# Mutating a nanobody against a PASTA domain-containing protein

The target was a PASTA domain-containing protein from Streptomyces seoulensis.

Target sequence: MDLIGGNAGRAVEQLGPGTEVTLKDVSGKGRSVGDPVEWKVCETRPGPNRQITGYPVVLGVVRVAESCG

Starting nanobody, numbered sequentially along the chain: QVQLQESGGGLVQPGGSLRLSCAASGLSISTYPMGWFRQAPGKEREFVAMIAGRTEYTDYADSVKGRFTISRDNGKNTVYLQMDSLKPEDTAVYYCAAARFPRILGTDPSNYGSWGQGTQVTVSS

The predicted pose of the binder on its target:
Amino acid sequence: MDLIGGNAGRAVEQLGPGTEVTLKDVSGKGRSVGDPVEWKVCETRPGPNRQITGYPVVLGVVRVAESCG
Amino acid sequence: QVQLQESGGGLVQPGGSLRLSCAASGLSISTYPMGWFRQAPGKEREFVAMIAGRTEYTDYADSVKGRFTISRDNGKNTVYLQMDSLKPEDTAVYYCAAARFPRILGTDPSNYGSWGQGTQVTVSS
Repeated sequence: MDLIGGNAGRAVEQLGPGTEVTLKDVSGKGRSVGDPVEWKVCETRPGPNRQITGYPVVLGVVRVAESCG
Repeated sequence: QVQLQESGGGLVQPGGSLRLSCAASGLSISTYPMGWFRQAPGKEREFVAMIAGRTEYTDYADSVKGRFTISRDNGKNTVYLQMDSLKPEDTAVYYCAAARFPRILGTDPSNYGSWGQGTQVTVSS
């Protein structure tokens, strides 16, 4: 499952109910991430080609209108 | 309506212990991550500890690691903060908070949508 480029709210849904998630702004602007639906996934930890488990997943995000860079 | 009620604060000597409780109603702590924050006079509210709703994952501020333990009792819908080896620097109003979203973990106040009234902890001789 590749979450990069997608909406962060949708990404949390796709990871399933057993997976807990941390969202971090990776734009360099130091903003707090509130509602996931307003953000877009640029990075995942573990990486996009690794199986995501029930261990906390970190999503690096920017606002939906921003470029991942 | 979500309500969080803290208790267990008080005056304690340096090196002492306190256990804070946070009774939640209007949400399930087995679904929403829960956290403790604190605020000393003239300072910003700072993260202390959080516990995930669905797993036993926890995180702590560096300043309290090894001294504080967050836990929960899902049957009582109550979160606890065991505070050991207390220092004068731990003096603050302690707030219980519930995450804005299920499964979204965080250590920033903006990750939390419901807050208790706070309970005062004072550590002094």

All structures and binding effects described here were computed, and none was measured.

## N111Q

In the binder's CDR3 loop, N111 formed a hydrogen bond to the backbone of target V33. Replacing it with glutamine gave a predicted gain in binding. Q111 made the same bond, so the contacts did not explain the gain, though the longer side chain may have reached the backbone more comfortably. This mutant became the working design.

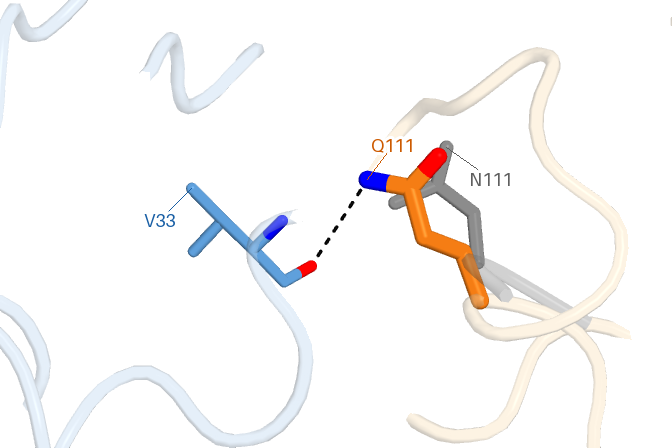
N111Q beside target V33, with the old side chain in gray, the new one in orange and target residues in blue. Each close-up shows one of several predicted models, with close polar atoms joined by dashes; the text goes by what most predictions agree on, which may be fewer bonds.

## F101A/R103K

Both positions lay in CDR3. F101 rested against target D35 and P36. R103 hydrogen-bonded to the backbone of target V12, G16 and T19, touched V12, P17 and E20, and paired backbone to backbone with V21.

Predicted binding was far weaker, and the mutant could not be placed reliably on the target. Alanine removed the aromatic ring, while lysine kept the charge without arginine's broad array of hydrogen-bond donors. Either loss could have been responsible.

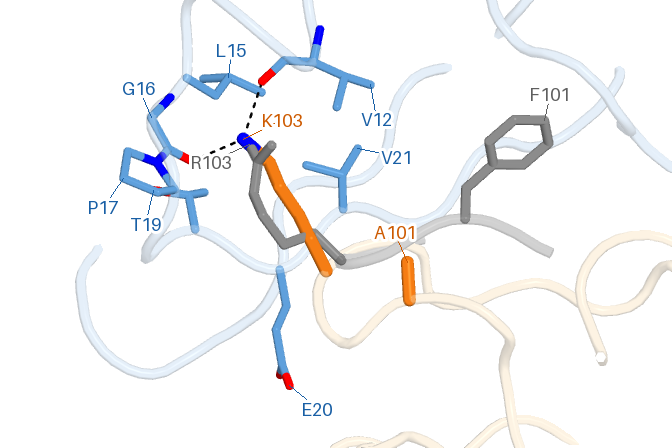
F101A/R103K with target V12, G16, P17, T19, E20 and V21.

## F101N

Here the binder's ring over target D35 and P36 was exchanged for a small amide, with no accompanying mutation. The result was a poorer predicted binder. N101 made no lasting contact. Binder G53 and R103 also lost contacts with target E20, although the backbone of L105 gained a hydrogen bond to target T22. The nonpolar ring of P36 probably needed a larger, more hydrophobic partner.

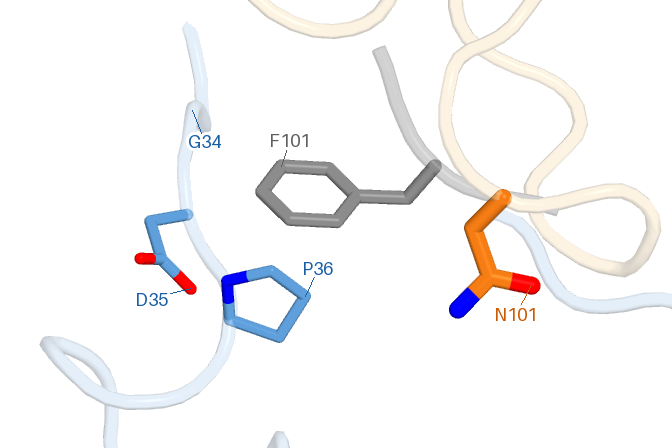
F101N near target G34, D35 and P36.

## T55N/R103W

T55, in CDR2, hydrogen-bonded to target E20, and R103 held the target backbone at V12, G16 and T19. Mutating both was expected to hurt greatly, and no dependable binding arrangement emerged. A rigid, uncharged indole seemed unlikely to reproduce arginine's bonds, but T55N may also have contributed.

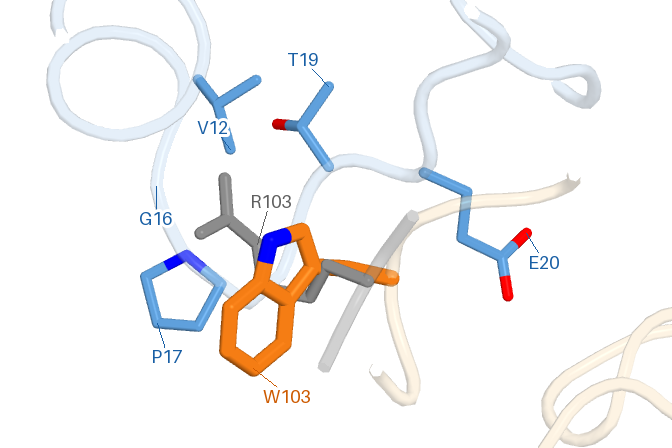
R103W with target V12, G16, P17, T19 and E20.

## A52L

A52, in CDR2, only grazed target E20. Leucine here brought a large predicted loss and left the binder's position on the target uncertain. The likeliest explanation was crowding, either against the target or within the nanobody. A faint contact did not necessarily mean there was space to fill.

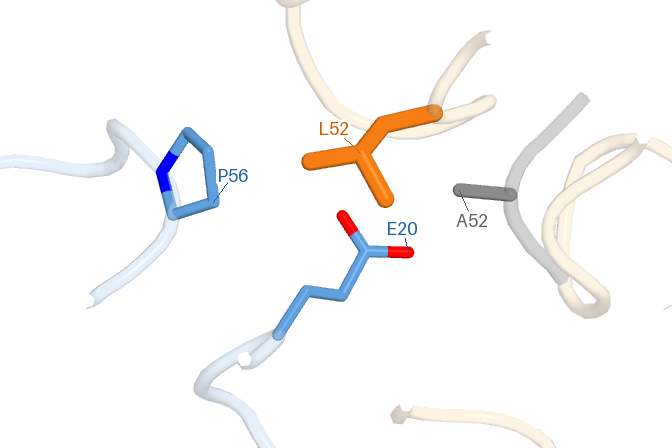
A52L near target E20 and P56.

## R54N/F101L

In CDR2, R54 hydrogen-bonded to the backbone of target P17, lay against E20 and bonded to E20 through its own backbone. F101 covered target D35 and P36.

Predicted binding was essentially unchanged, and the working design was retained. N54 kept the E20 contacts and now touched target G18, bonding to its backbone instead of that of P17. L101 still met P36, though binder I104 no longer did. Unless opposing effects canceled, neither the arginine nor the aromatic ring was essential.

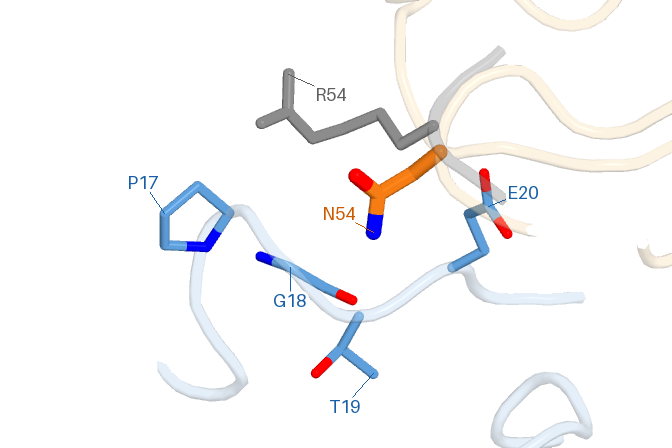
R54N with target P17, G18, T19 and E20.

## R100H/L105T

In CDR3, R100 merely brushed target G34 and D35. L105 lay against target E20, V21 and P56 and paired with the backbone of V21. The double mutation was expected to hurt.

H100 had no persistent contact. T105 kept the pairing and the E20 contact and added hydrogen bonds to target V21 and T22, but gave up packing against V21 and P56. Elsewhere, binder S110 gained a bond to target S32, while Q111 lost its bond to V33. The new polar contacts may have been poor compensation for leucine's nonpolar surface, although R100H could have shared the blame.

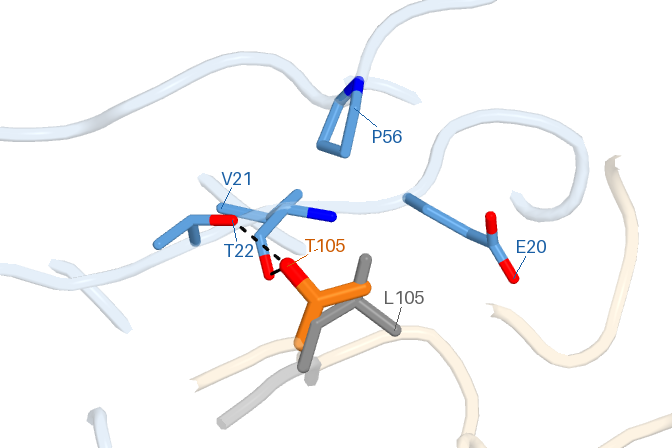
L105T with target E20, V21, T22 and P56.

## F101R/D108I

F101 sat on target D35 and P36, while D108, also in CDR3, touched and hydrogen-bonded to target S32. Predicted binding was weaker with this pair. R101 formed a salt bridge with D35 and still reached P36, but I108 hardly met S32. Binder I104 lost target P36, and Q111 lost its bond to V33. A salt bridge competes with water, and this one apparently did not offset the losses, though the two mutations could not be judged separately.

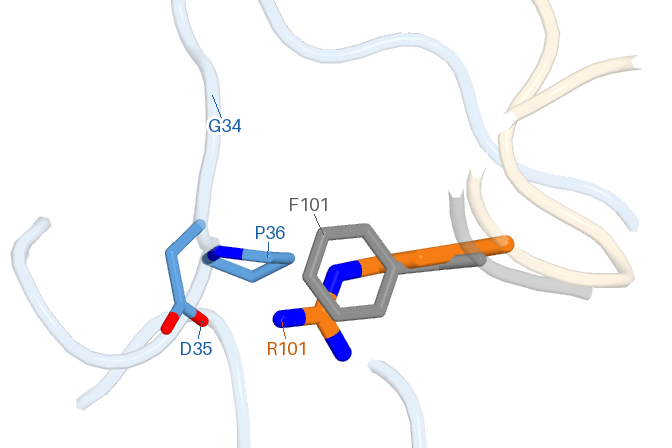
F101R near target G34, D35 and P36.

## A52G/R54V

Both CDR2 side chains were shortened. A52 had skimmed target E20, and R54 had contacted E20 and bonded to the backbone of target P17. The mutant was a better predicted binder and became the working design.

G52 still only skimmed E20. V54 kept the packing and backbone hydrogen bond to E20 without the bond to P17, and binder Y57 lost contact with target Y55. As no contact was added, the gain may have come from loop shape, with glycine easing a tight spot or valine restricting motion. Neither was tested alone.

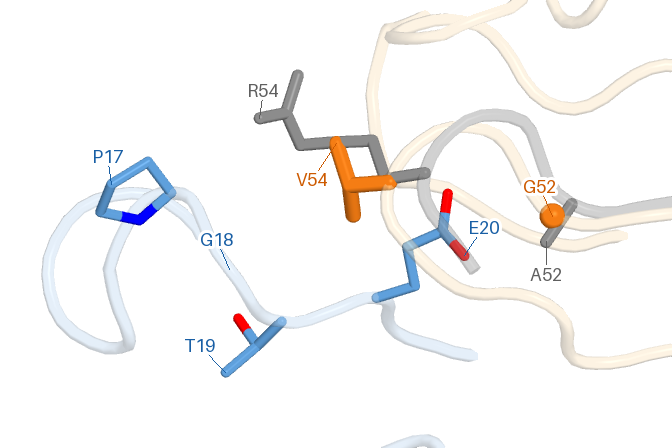
A52G/R54V with target P17, G18, T19 and E20.

## F101I/D108E

These mutations replaced the binder's ring on target D35 and P36 and lengthened the aspartate bonded to target S32. There was no clear predicted gain or loss, so neither was adopted.

I101 kept contact with P36, while E108 scarcely touched S32. Binder T55 gained contact with target G54, but I104 lost P36 and L105 lost its side-chain contact with V21. Like leucine, isoleucine seemed an adequate nonpolar partner for P36, and the bond from position 108 appeared dispensable in this setting.

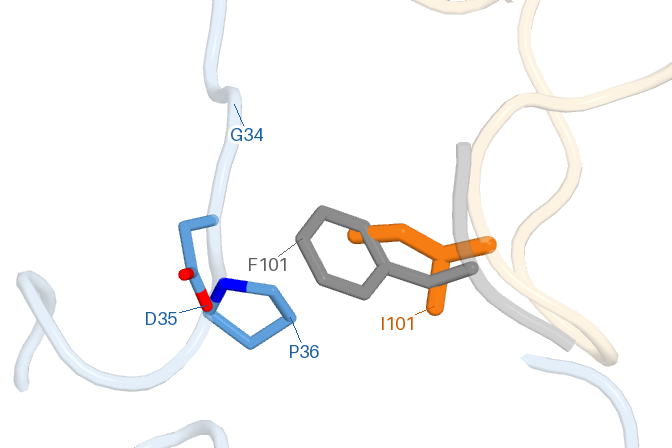
F101I near target G34, D35 and P36.

## E56R/I104L

E56, in CDR2, had no consistent contact with the target. I104, in CDR3, nestled against target V12, L23 and P36. Together the mutations were expected to help, and both entered the working design.

R56 also stayed clear of the target, and L104 touched V12 and P36 but not L23. Binder D108 gained packing against target S32, while R103 lost it against V12. These shifts offered no clear explanation. Leucine may have fitted the hydrophobic patch better, or the charge reversal may have acted at a distance.

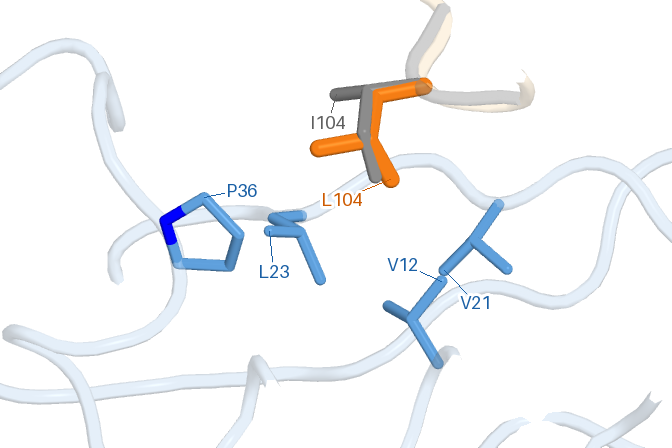
I104L with target V12, V21, L23 and P36.

## F101S/L104F

Binder F101 and L104 both touched target P36, with F101 also meeting D35 and L104 meeting V12. Predicted binding became much weaker, and no trustworthy complex was obtained. Serine probably left P36 poorly covered, as asparagine had, and phenylalanine may have been too bulky at position 104.

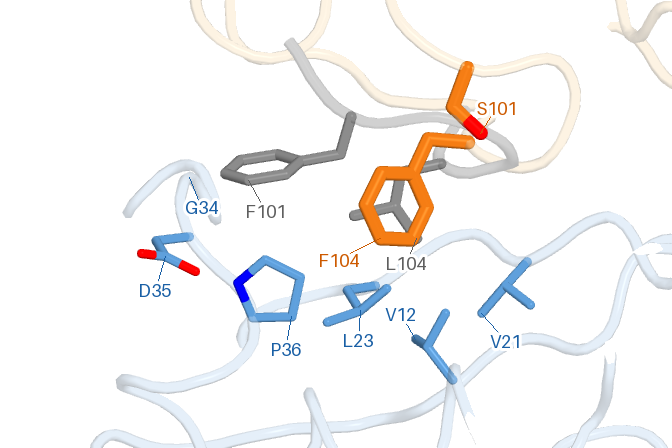
F101S/L104F with target V12, V21, L23, G34, D35 and P36.

## G52S/L104V

Binder G52 lay at the fringe of target E20, and L104 bridged target V12 and P36. Changing both produced a predicted loss. S52 gained a hydrogen bond to E20, and V104 touched V12 and L23 but missed P36. Binder V54 picked up target G18, while R103 lost a bond to T19. Valine may have been too short to span the patch, or serine too large for a position that seemed to favor little bulk.

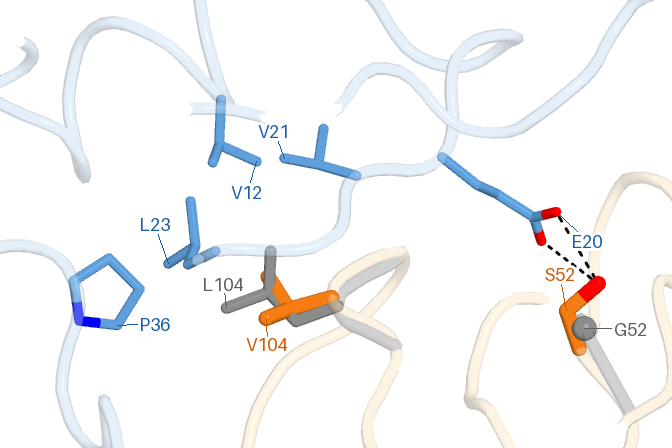
G52S/L104V with target V12, E20, V21, L23 and P36.

## G53P/L105W

The backbone of G53, in CDR2, hydrogen-bonded to target E20. Binder L105 touched target E20 and P56 and paired with the V21 backbone. This mutant was a far poorer predicted binder, with no well-defined placement on the target. Proline lacks a backbone NH and restricts loop geometry, and tryptophan may have overfilled leucine's space. Either could have disrupted the interface.

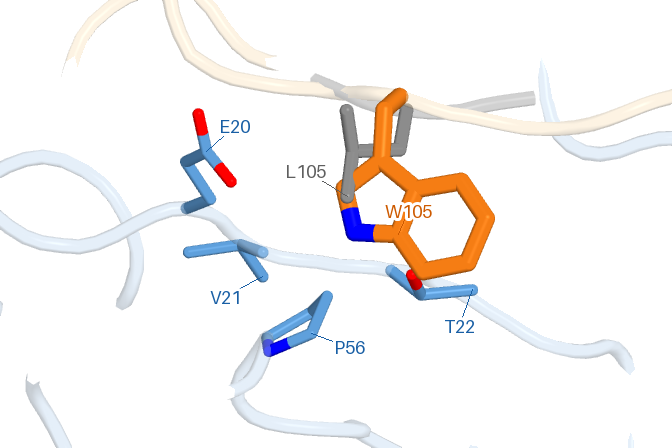
L105W with target E20, V21, T22 and P56.

## L105K

This single mutation put a positive charge in place of the binder leucine lying between target E20 and P56. It was expected to hurt severely.

K105 kept the E20 contact and V21 backbone pairing and bonded to target T22, but formed no salt bridge and lost P56. Binder D108 lost packing against target S32, and Q111 lost its bond to V33. As with threonine, a bond to T22 seemed a poor trade for nonpolar contact with P56, and partly burying a charge may have added to the cost.

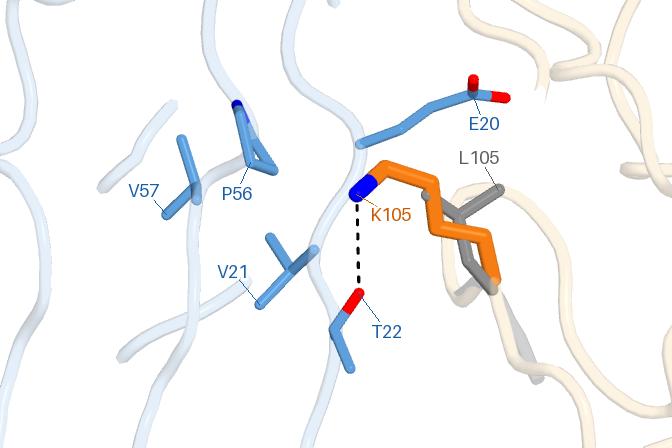
L105K with target E20, V21, T22, P56 and V57.

## Y57F

Y57, in CDR2, leaned on target G54 and P56. Removing its hydroxyl left predicted binding about the same, and tyrosine was kept. F57 touched P56 but not G54, while binder R103 regained contact with target V12 and lost a bond to T19. The hydroxyl therefore seemed to contribute little.

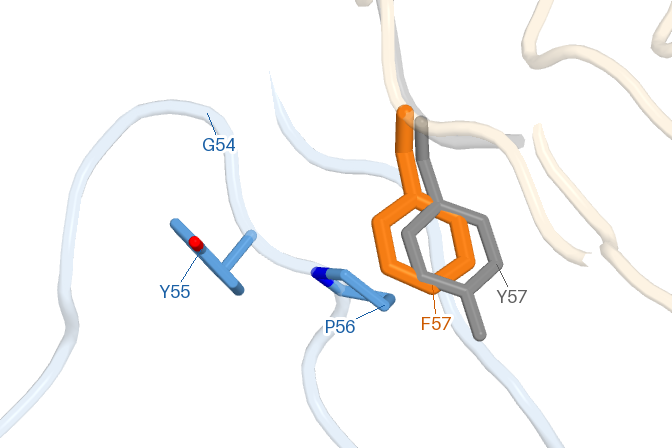
Y57F with target G54, Y55 and P56.

## V54D

Binder V54 rested against target E20 and bonded to it through the backbone. Aspartate made a poorer predicted binder. D54 kept the backbone bond but lost the packing, and binder R103 lost a bond to target T19. Arginine, asparagine and valine had all seemed acceptable here, which pointed to repulsion between aspartate and the negatively charged E20.

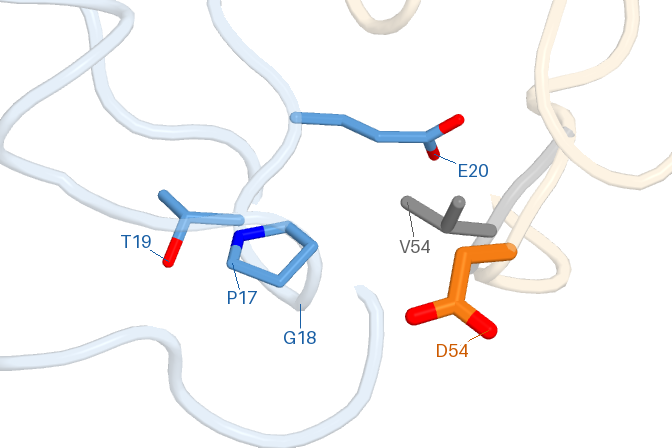
V54D with target P17, G18, T19 and E20.

## The final design: A52G/R54V/E56R/I104L/N111Q

The last working design was the best overall. Its predicted binding was much stronger than that of the starting nanobody, and its interface was modelled with confidence.

Final sequence: QVQLQESGGGLVQPGGSLRLSCAASGLSISTYPMGWFRQAPGKEREFVAMIGGVTRYTDYADSVKGRFTISRDNGKNTVYLQMDSLKPEDTAVYYCAAARFPRLLGTDPSQYGSWGQGTQVTVSS

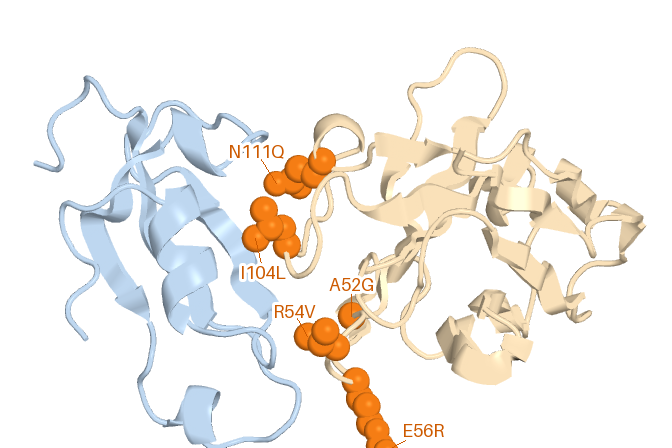
The final complex, with the target in pale blue, the binder in pale orange and side chains that differ from the start as orange spheres.

## What the predictions favored

The modelled interface centered on target E20 and V21. Binder residues 53 to 55 hydrogen-bonded to E20, and the backbones of R103 and L105 paired with V21. In CDR2, the predictions favored glycine at 52 together with valine at 54, and disfavored bulk at 52 or an acid at 54. Either tyrosine or phenylalanine at 57 served against target P56.

In CDR3, they favored keeping arginine at 103 to bond with the target backbone at V12, G16 and T19, although it was only ever replaced alongside another mutation. Nonpolar side chains suited the positions around it: phenylalanine, leucine or isoleucine at 101 against target P36, leucine or isoleucine at 104 against V12 and P36, and leucine at 105 against P56. At the polar edge, binder D108 and S110 bonded to target S32, and glutamine was preferred to asparagine at 111 for the V33 backbone.

The designs with weaker predicted binding included those with small or polar residues at 101, threonine or lysine at 105, aromatic rings at 103 to 105, or proline at 53, though many of these came in pairs. Above all, the predictions argued against giving up a well-fitted hydrophobic contact to gain a hydrogen bond or salt bridge.